# Reworking a minibinder against Candidatus Omnitrophota RecX

The target is the regulatory protein RecX from an unclassified member of Candidatus Omnitrophota; the sequence here may be only one domain of it. RecX proteins are best known as modulators of the recombinase RecA.

Target sequence: MTENENKASQFKQGYLYAVRLLTASKKSGEQLKKRLLDRGYGCELSEQILIQLQKQHLIDDEKLARDTALWAIEAKRFGRNRIAVELKKRGIAKKLVEDVLTSIDEVKERDTALNLGRDRWNRLKLVPLAKKQKRTYDYLVRRGFGFNLSREIIDDLRQESFENPRT

The starting design is a 63-residue minibinder built from helices joined by short loops.

Starting binder sequence: MSEEDKEMFEKISPPELARMLFRVAGQAKENGHDDVVKALIYLLEEKDYRALFELIIFYEESQ

Predicted complex (target, then binder):
Amino acid sequence: MTENENKASQFKQGYLYAVRLLTASKKSGEQLKKRLLDRGYGCELSEQILIQLQKQHLIDDEKLARDTALWAIEAKRFGRNRIAVELKKRGIAKKLVEDVLTSIDEVKERDTALNLGRDRWNRLKLVPLAKKQKRTYDYLVRRGFGFNLSREIIDDLRQESFENPRT
Amino acid sequence: MSEEDKEMFEKISPPELARMLFRVAGQAKENGHDDVVKALIYLLEEKDYRALFELIIFYEESQ
Repeated sequence: MTENENKASQFKQGYLYAVRLLTASKKSGEQLKKRLLDRGYGCELSEQILIQLQKQHLIDDEKLARDTALWAIEAKRFGRNRIAVELKKRGIAKKLVEDVLTSIDEVKERDTALNLGRDRWNRLKLVPLAKKQKRTYDYLVRRGFGFNLSREIIDDLRQESFENPRT
Repeated sequence: MSEEDKEMFEKISPPELARMLFRVAGQAKENGHDDVVKALIYLLEEKDYRALFELIIFYEESQ
């Protein structure tokens, strides 16, 4: 096998490997690059494979970022801080992460936080007020809602409890 | 590719490979697996029939 035939064979092997990975789950260009390097294809060949995949739209970081954010919001009901973590884990560039976070509907994010906070609050009816506030606050922060938003939600829930103490 | 798959590729006739391609491309399109369809087209255009066969077998084994 000539050197040119060996390079062409390795390109096709790496290409097939990448397609197999994409069939299992969508990946960013950075995620695929790491997988190709780890598999031993080397930097130059890995970049050639990524260029071909980009040409075919088999990788599309903007679409992956939007789809990941939509999943995080709609299916997982995460706040913006957790969404940023999920995007970074997928190898999405910092600028694109910032663009996605800027596009988040703040009213919808607040409504989600309130509904989640209320559900948690109502499960803690037998817990003393101070502990209920802390546990609900910590829950909201763990889901990625901002500190100020989480505090506002706790204030709202406490006020709701005063207005309807038998619920 | 497994040794069994290599032996199968060596024995397959061009008409047989074409029938497998049509079947798998149709299945992939019906299932919404556009990435597989794009890859099949690319390998066909490159005339890389070994790689094409490998992708066909991979897809069928994953269904």

Every structure and every binding outcome below is a computed prediction, not a laboratory measurement. For the starting design, the modelling does not settle on a reliable placement against RecX, so its contacts cannot be read with any trust. Each candidate below changes one residue of the current lead, which at the outset is this starting design.

## D48E

The effect of D48E on binding, judged against the current lead, is a predicted reduction. Binder residue D48 sits in the loop between helices 3 and 4. Glutamate keeps the negative charge and adds length. Neither version has a placement reliable enough to show what the side chain does at the interface, so the contacts do not explain the drop. The starting design remains the lead.

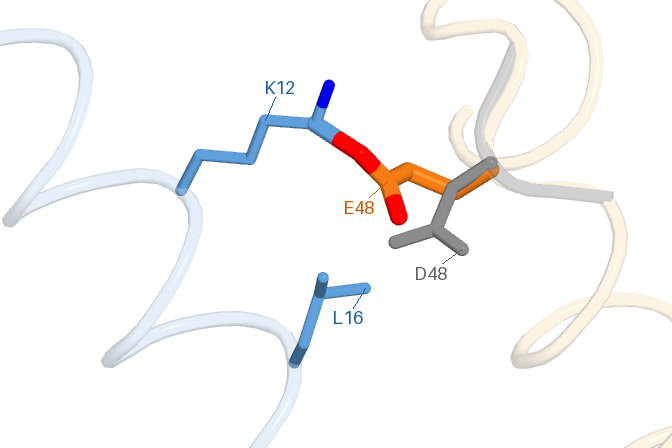
D48E on the binder, with the old side chain gray, the new one orange and target residues K12 and L16 blue; the old binder is laid onto the new pose. Throughout, dashed lines are the polar contacts of just the one model drawn; a bond that most other predictions lack is treated as absent in the text.

## E54L

Within the binder, the E54L change is predicted to decrease its affinity for the target. E54 lies on helix 4, and leucine replaces its charged, polar side chain with a purely hydrophobic one. Once again neither model is placed dependably, so there is no trustworthy contact to blame. The starting design stays in front.

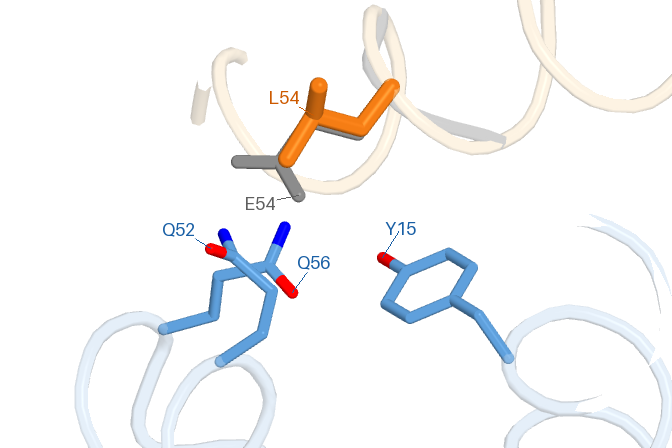
E54L on the binder, shown with target residues Y15, Q52 and Q56; the old binder is laid onto the new pose.

## F58W

Carrying F58W, the binder is probably a much stronger binder than the current lead, according to the predictions. Position 58 is on helix 4. The phenylalanine version has no dependable placement, whereas the tryptophan version does, with W58 lying against target residues R20 and T23. A likely reason is size: tryptophan is the larger aromatic and offers more surface to this part of RecX. F58W is carried forward and becomes the current lead.

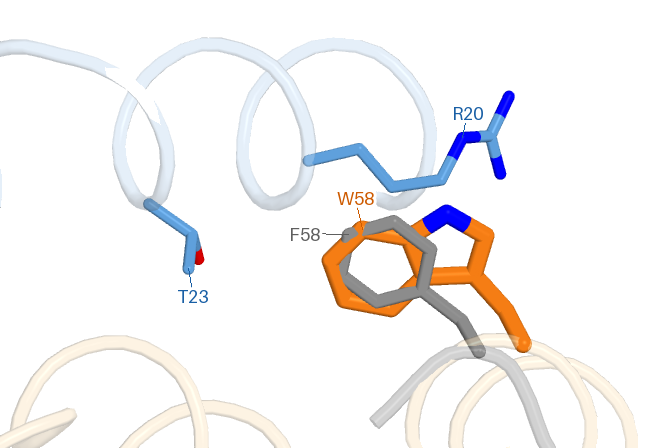
F58W on the binder, shown with target residues R20 and T23.

## Y42I

Against the current lead, the Y42I variant loses heavily on predicted affinity. In the lead, Y42 on binder helix 3 touches four target residues: K12, Y15, Q52 and Q56. With isoleucine there, the model no longer gives a dependable placement. Isoleucine is hydrophobic but lacks both the aromatic ring and the hydroxyl, which probably leaves it poorly suited to a neighborhood this polar. The lead keeps Y42.

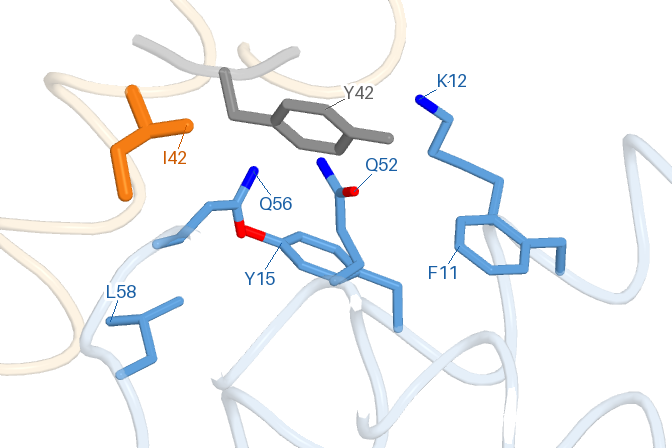
Y42I on the binder, shown with target residues F11, K12, Y15, Q52, Q56 and L58.

## D48N

Logged D48N. Predicted affinity for the target: markedly worsened. Now that the lead has a readable pose, binder residue D48 can be seen forming a salt bridge with target residue K12. Asparagine is close to aspartate in size but carries no charge, so it cannot make that pairing, and the reliable placement disappears. The lost charge is the probable cause. The earlier D48E result suggests a limit to that reading, since a negative charge on a longer side chain did not help either. D48 stays.

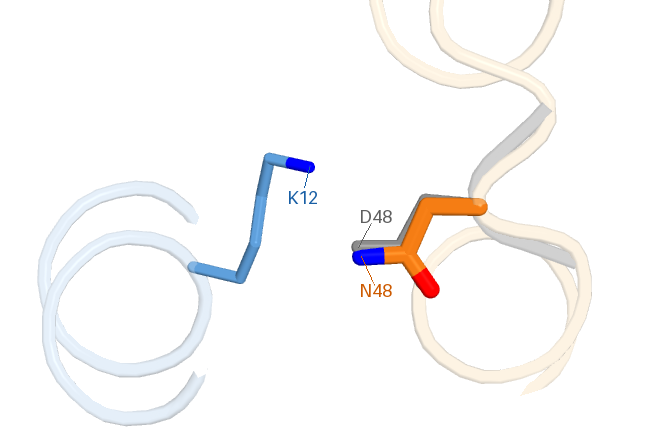
D48N on the binder, shown with target residue K12; the variant is laid onto the earlier design's pose.

## L55V

According to the structural model, L55V greatly decreases binding to the target. L55, on binder helix 4, rests against target residue L16, one hydrophobic side chain on another. Valine is also hydrophobic but smaller, and with it the pose is no longer dependable. The probable reason is that valine fills less of the space beside L16. The lead is unchanged.

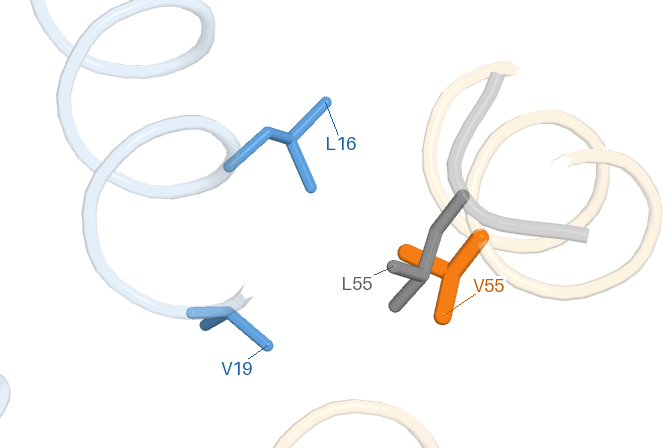
L55V on the binder, shown with target residues L16 and V19.

## L55I

The effect of L55I on binding, judged against the current lead, is a predicted reduction, though not as large as the one for valine. Isoleucine has the same number of carbons as leucine, and it still touches target residue L16. Since size and hydrophobicity are matched, the difference may lie in shape, because isoleucine branches closer to the backbone. The listed contact alone does not show why it falls behind. L55 is retained.

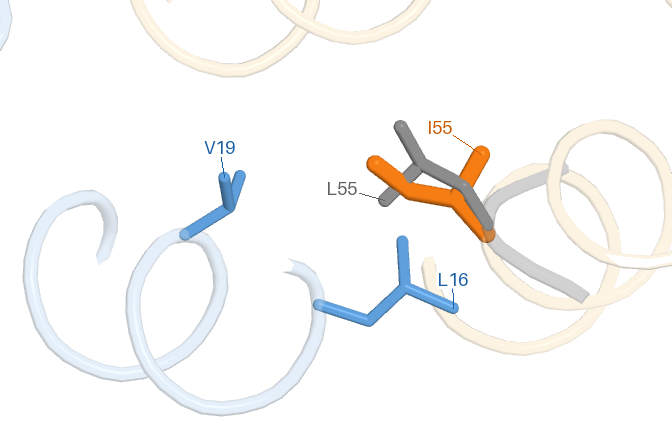
L55I on the binder, shown with target residues L16 and V19.

## L55G

Within the binder, the L55G change is predicted to decrease its affinity for the target by a wide margin. Glycine has no side chain to offer, and only a trace of the contact with target residue L16 survives. The surroundings shift as well: binder residue L43 now reaches L16 and A51 reaches K12, while E54 lets go of L16 and W58 lets go of T23. The new contacts evidently do not make up for the missing leucine. The lead stands.

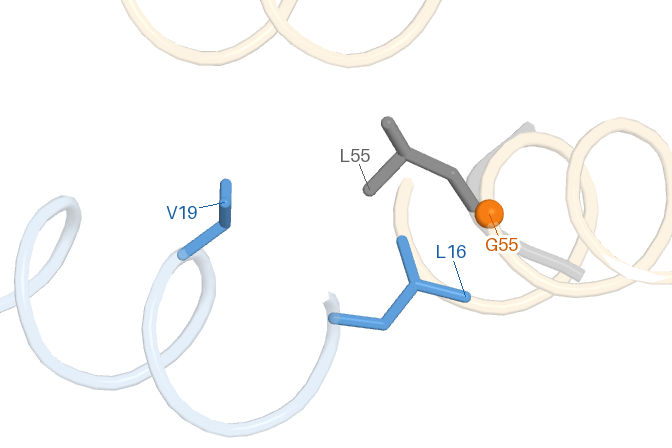
L55G on the binder, shown with target residues L16 and V19.

## E54D

Carrying E54D, the binder is probably a weaker binder than the current lead, by prediction. In the lead, E54 hydrogen-bonds to target residue Q13 and also lies against L16. Aspartate has the same charge on a shorter side chain; the hydrogen bond is gone and the contact with L16 is marginal. Reduced reach is the natural inference. E54 remains in the lead.

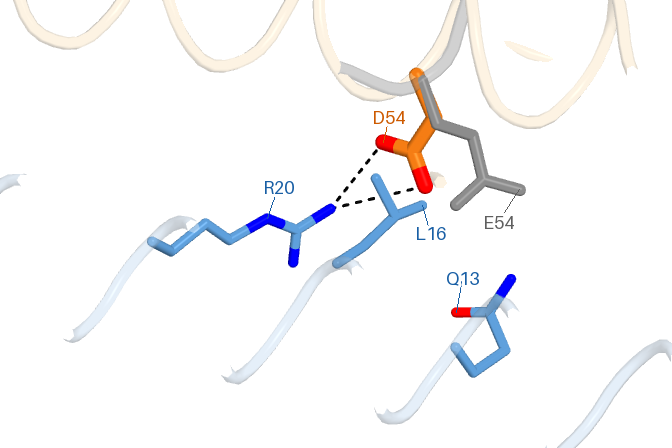
E54D on the binder, shown with target residues Q13, L16 and R20.

## S62I

Against the current lead, the S62I variant wins on predicted affinity. Position 62 is near the binder's C-terminal end, on helix 4, and neither serine nor isoleucine there holds a steady contact with RecX. The interface therefore gives no explanation for the gain, and it should not be read as a new hydrophobic contact. S62I is carried forward, so the lead now has W58 and I62.

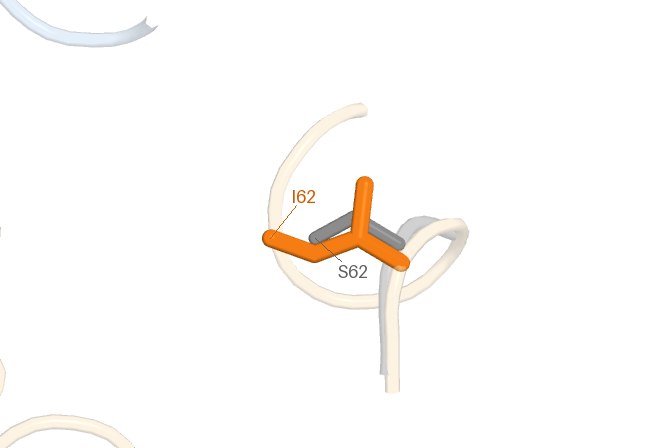
S62I on the binder, with no target residue close enough to be drawn.

## V36K

Logged V36K. Predicted affinity for the target: much worsened. V36, on binder helix 3, sits against target residue T23. Lysine exchanges a compact hydrophobic side chain for a long, positively charged one, and the dependable pose is lost. Such a side chain is probably too bulky or too costly to bury at this spot. The lead keeps V36.

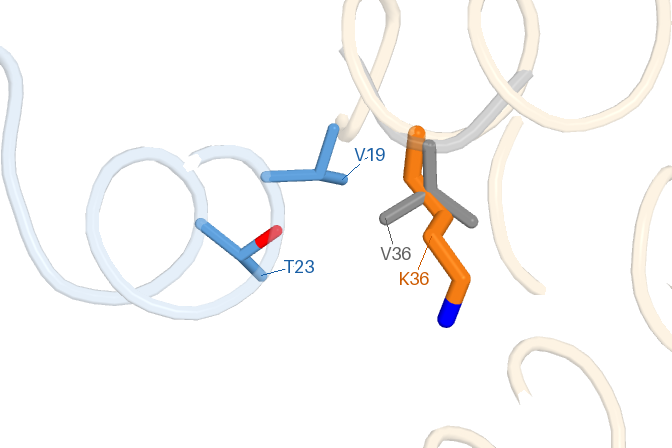
V36K on the binder, shown with target residues V19 and T23; the variant is laid onto the earlier design's pose.

## D35W

According to the structural model, D35W strongly decreases binding to the target. In the lead, D35 on binder helix 3 forms a salt bridge with target residue K26 and touches L58. Tryptophan instead lies against L22 and T23 and hydrogen-bonds to T23. Meanwhile binder residues H33 and V36 both lose T23, and L43 loses Y15. The side chain gains contacts of its own, but its bulk probably displaces its neighbors. D35 is kept for now.

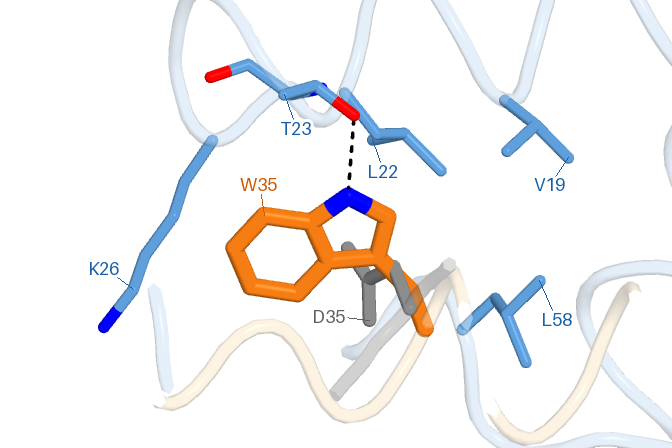
D35W on the binder, shown with target residues V19, L22, T23, K26 and L58.

## D35V

The effect of D35V on binding, judged against the current lead, is a predicted improvement. Valine also gives up the salt bridge with target residue K26, yet it touches V19, L22, T23 and L58. A small hydrophobic side chain appears to suit this mostly hydrophobic patch, without the neighboring losses seen with tryptophan. D35V is carried forward, giving a lead with V35, W58 and I62.

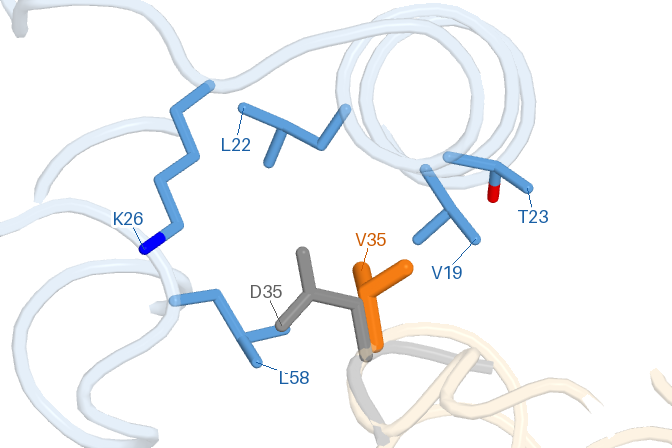
D35V on the binder, shown with target residues V19, L22, T23, K26 and L58.

## E54Q

Within the binder, the E54Q change is not predicted to alter its affinity for the target noticeably. Glutamine is nearly the same size as glutamate but uncharged, and it retains both the hydrogen bond to target residue Q13 and the contact with L16. This implies that the negative charge matters little here. With no gain to adopt, the lead keeps E54.

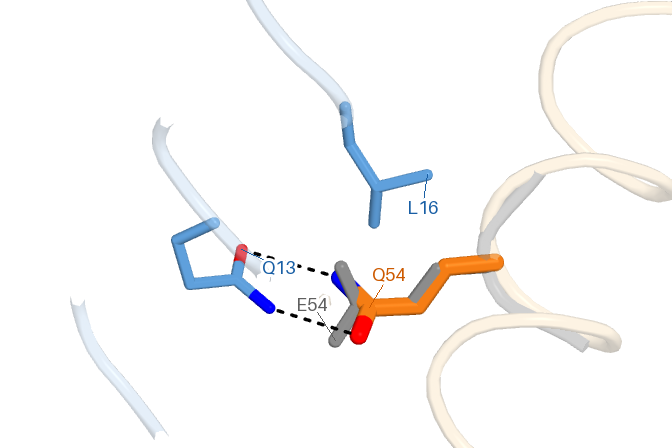
E54Q on the binder, shown with target residues Q13 and L16.

## L55Q

Carrying L55Q, the binder is probably a weaker binder than the current lead, on the computed ranking. Glutamine still touches target residue L16, but it brings a polar group to a hydrophobic contact, which is the likely drawback. Nearby, binder residue E54 loses both its hydrogen bond to Q13 and its contact with L16, and L43 no longer meets Y15. L55 stays.

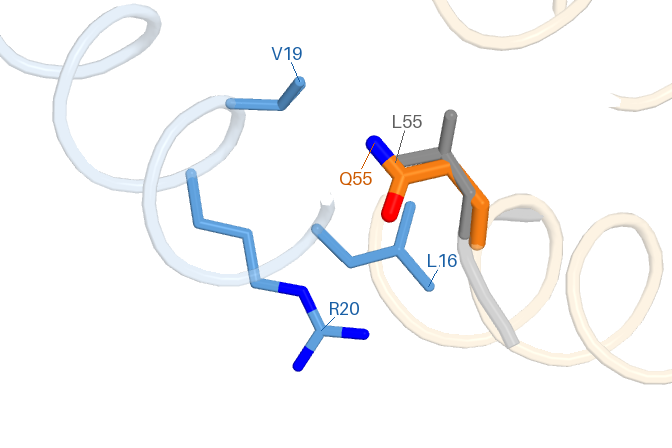
L55Q on the binder, shown with target residues L16, V19 and R20.

## A39L

Against the current lead, the A39L variant loses badly on predicted affinity. A39, on binder helix 3, lies against target residues Y15 and V19. Leucine is hydrophobic too, but considerably larger, and the model with it has no reliable placement. The simplest inference is that there is little spare room here. The lead retains alanine.

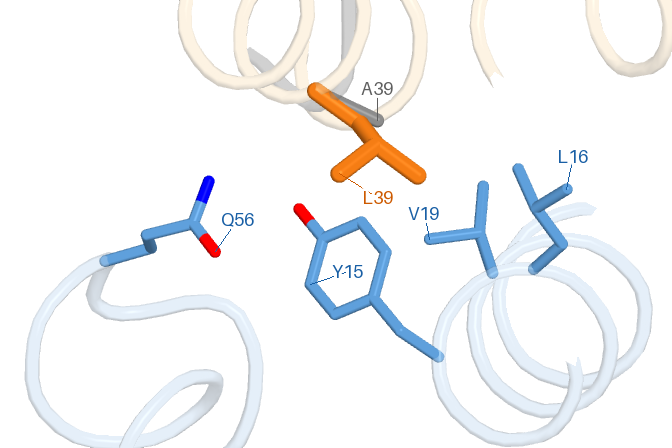
A39L on the binder, shown with target residues Y15, L16, V19 and Q56; the variant is laid onto the earlier design's pose.

## E54D on the V35 lead

Logged E54D, this time in a lead that also has I62 and V35. Predicted affinity for the target: maintained. The hydrogen bond from binder residue 54 to target residue Q13 is lost again, as is the contact between L43 and Y15. Here, however, D54 keeps its contact with L16 and forms a salt bridge with R20, which may offset the losses. The same mutation looked worse in the earlier lead, so its effect depends on context. The lead is unchanged.

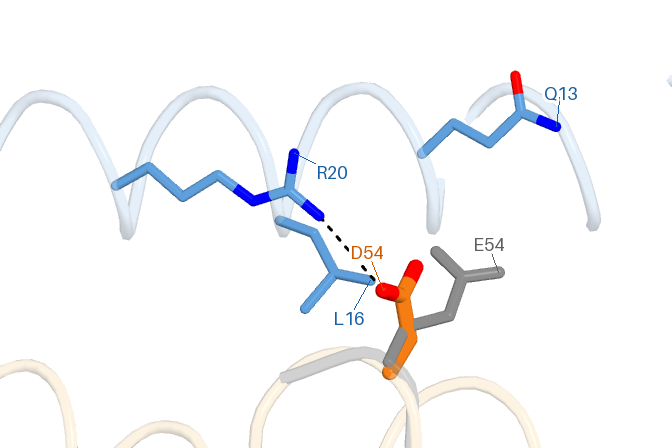
E54D on the binder carrying V35, shown with target residues Q13, L16 and R20.

## K38H

According to the structural model, K38H leaves binding to the target essentially unaffected. Position 38 is on binder helix 3. Its hydrogen bond to target residue Q56 comes from the binder's backbone, so a new side chain need not disturb it, and the contact with L58 also persists. The lead keeps K38.

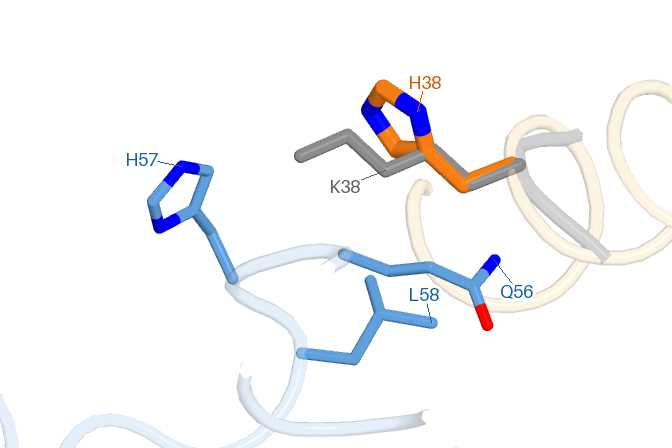
K38H on the binder, shown with target residues Q56, H57 and L58.

## W58A

The effect of W58A on binding, judged against the current lead, is a predicted reduction. Alanine removes the large aromatic side chain and, with it, the contacts to target residues R20 and T23. Binder residue L43 also loses Y15. The smaller side chain is probably too short to reach this surface. The lead keeps W58.

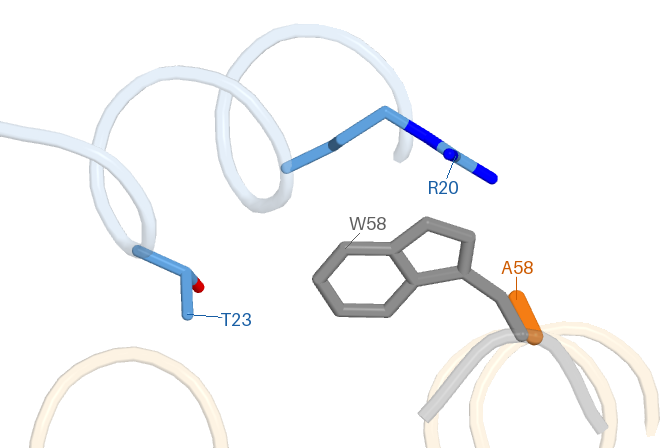
W58A on the binder, shown with target residues R20 and T23.

## The design that stands

The best design overall is the starting binder with D35V, F58W and S62I. It is predicted to bind far better than the start, and its modelled interface is confidently placed.

Final binder sequence: MSEEDKEMFEKISPPELARMLFRVAGQAKENGHDVVVKALIYLLEEKDYRALFELIIWYEEIQ

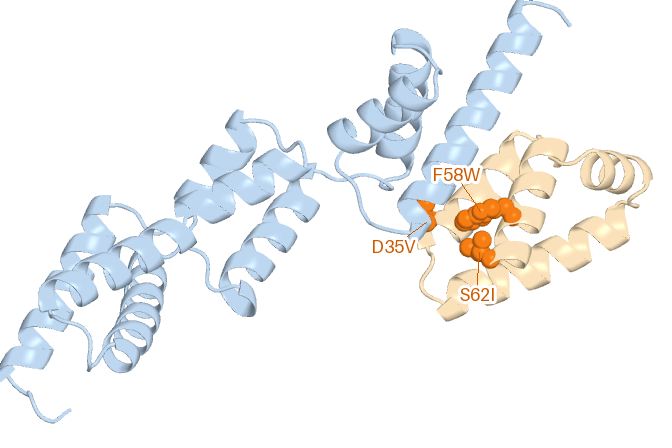
The whole final complex, with the target pale blue, the binder pale orange and the side chains that differ from the start shown as orange spheres.

## What this target wants from a binder

The predictions favor a binder that lays helices 3 and 4, and the loop between them, along the RecX helix running from K12 to T23, with further contacts at Q52, Q56 and L58.

On helix 3, position 35 favors a small hydrophobic side chain: valine outperforms aspartate, while tryptophan is too disruptive. Position 36 favors valine over lysine, and position 39 favors alanine over the larger leucine. Y42 should stay aromatic and polar, since isoleucine fares much worse. Position 38 tolerates lysine or histidine, as its hydrogen bond comes from the backbone.

In the loop, aspartate at 48 is the best choice seen, pairing with target K12. Neither a neutral replacement nor a longer acid matches it, though the longer acid was judged without a dependable pose.

On helix 4, position 55 wants leucine beside target L16; valine, isoleucine, glycine and glutamine all rank lower. Position 58 wants tryptophan against R20 and T23. Position 54 accepts glutamate or glutamine, aspartate only in some contexts, and leucine looks unfavorable, again without a dependable pose. Isoleucine at 62 helps for reasons the contacts do not reveal.

The main things to avoid are bulk at 39, a long charged side chain at 36, and the loss of the large side chains at 42 and 58.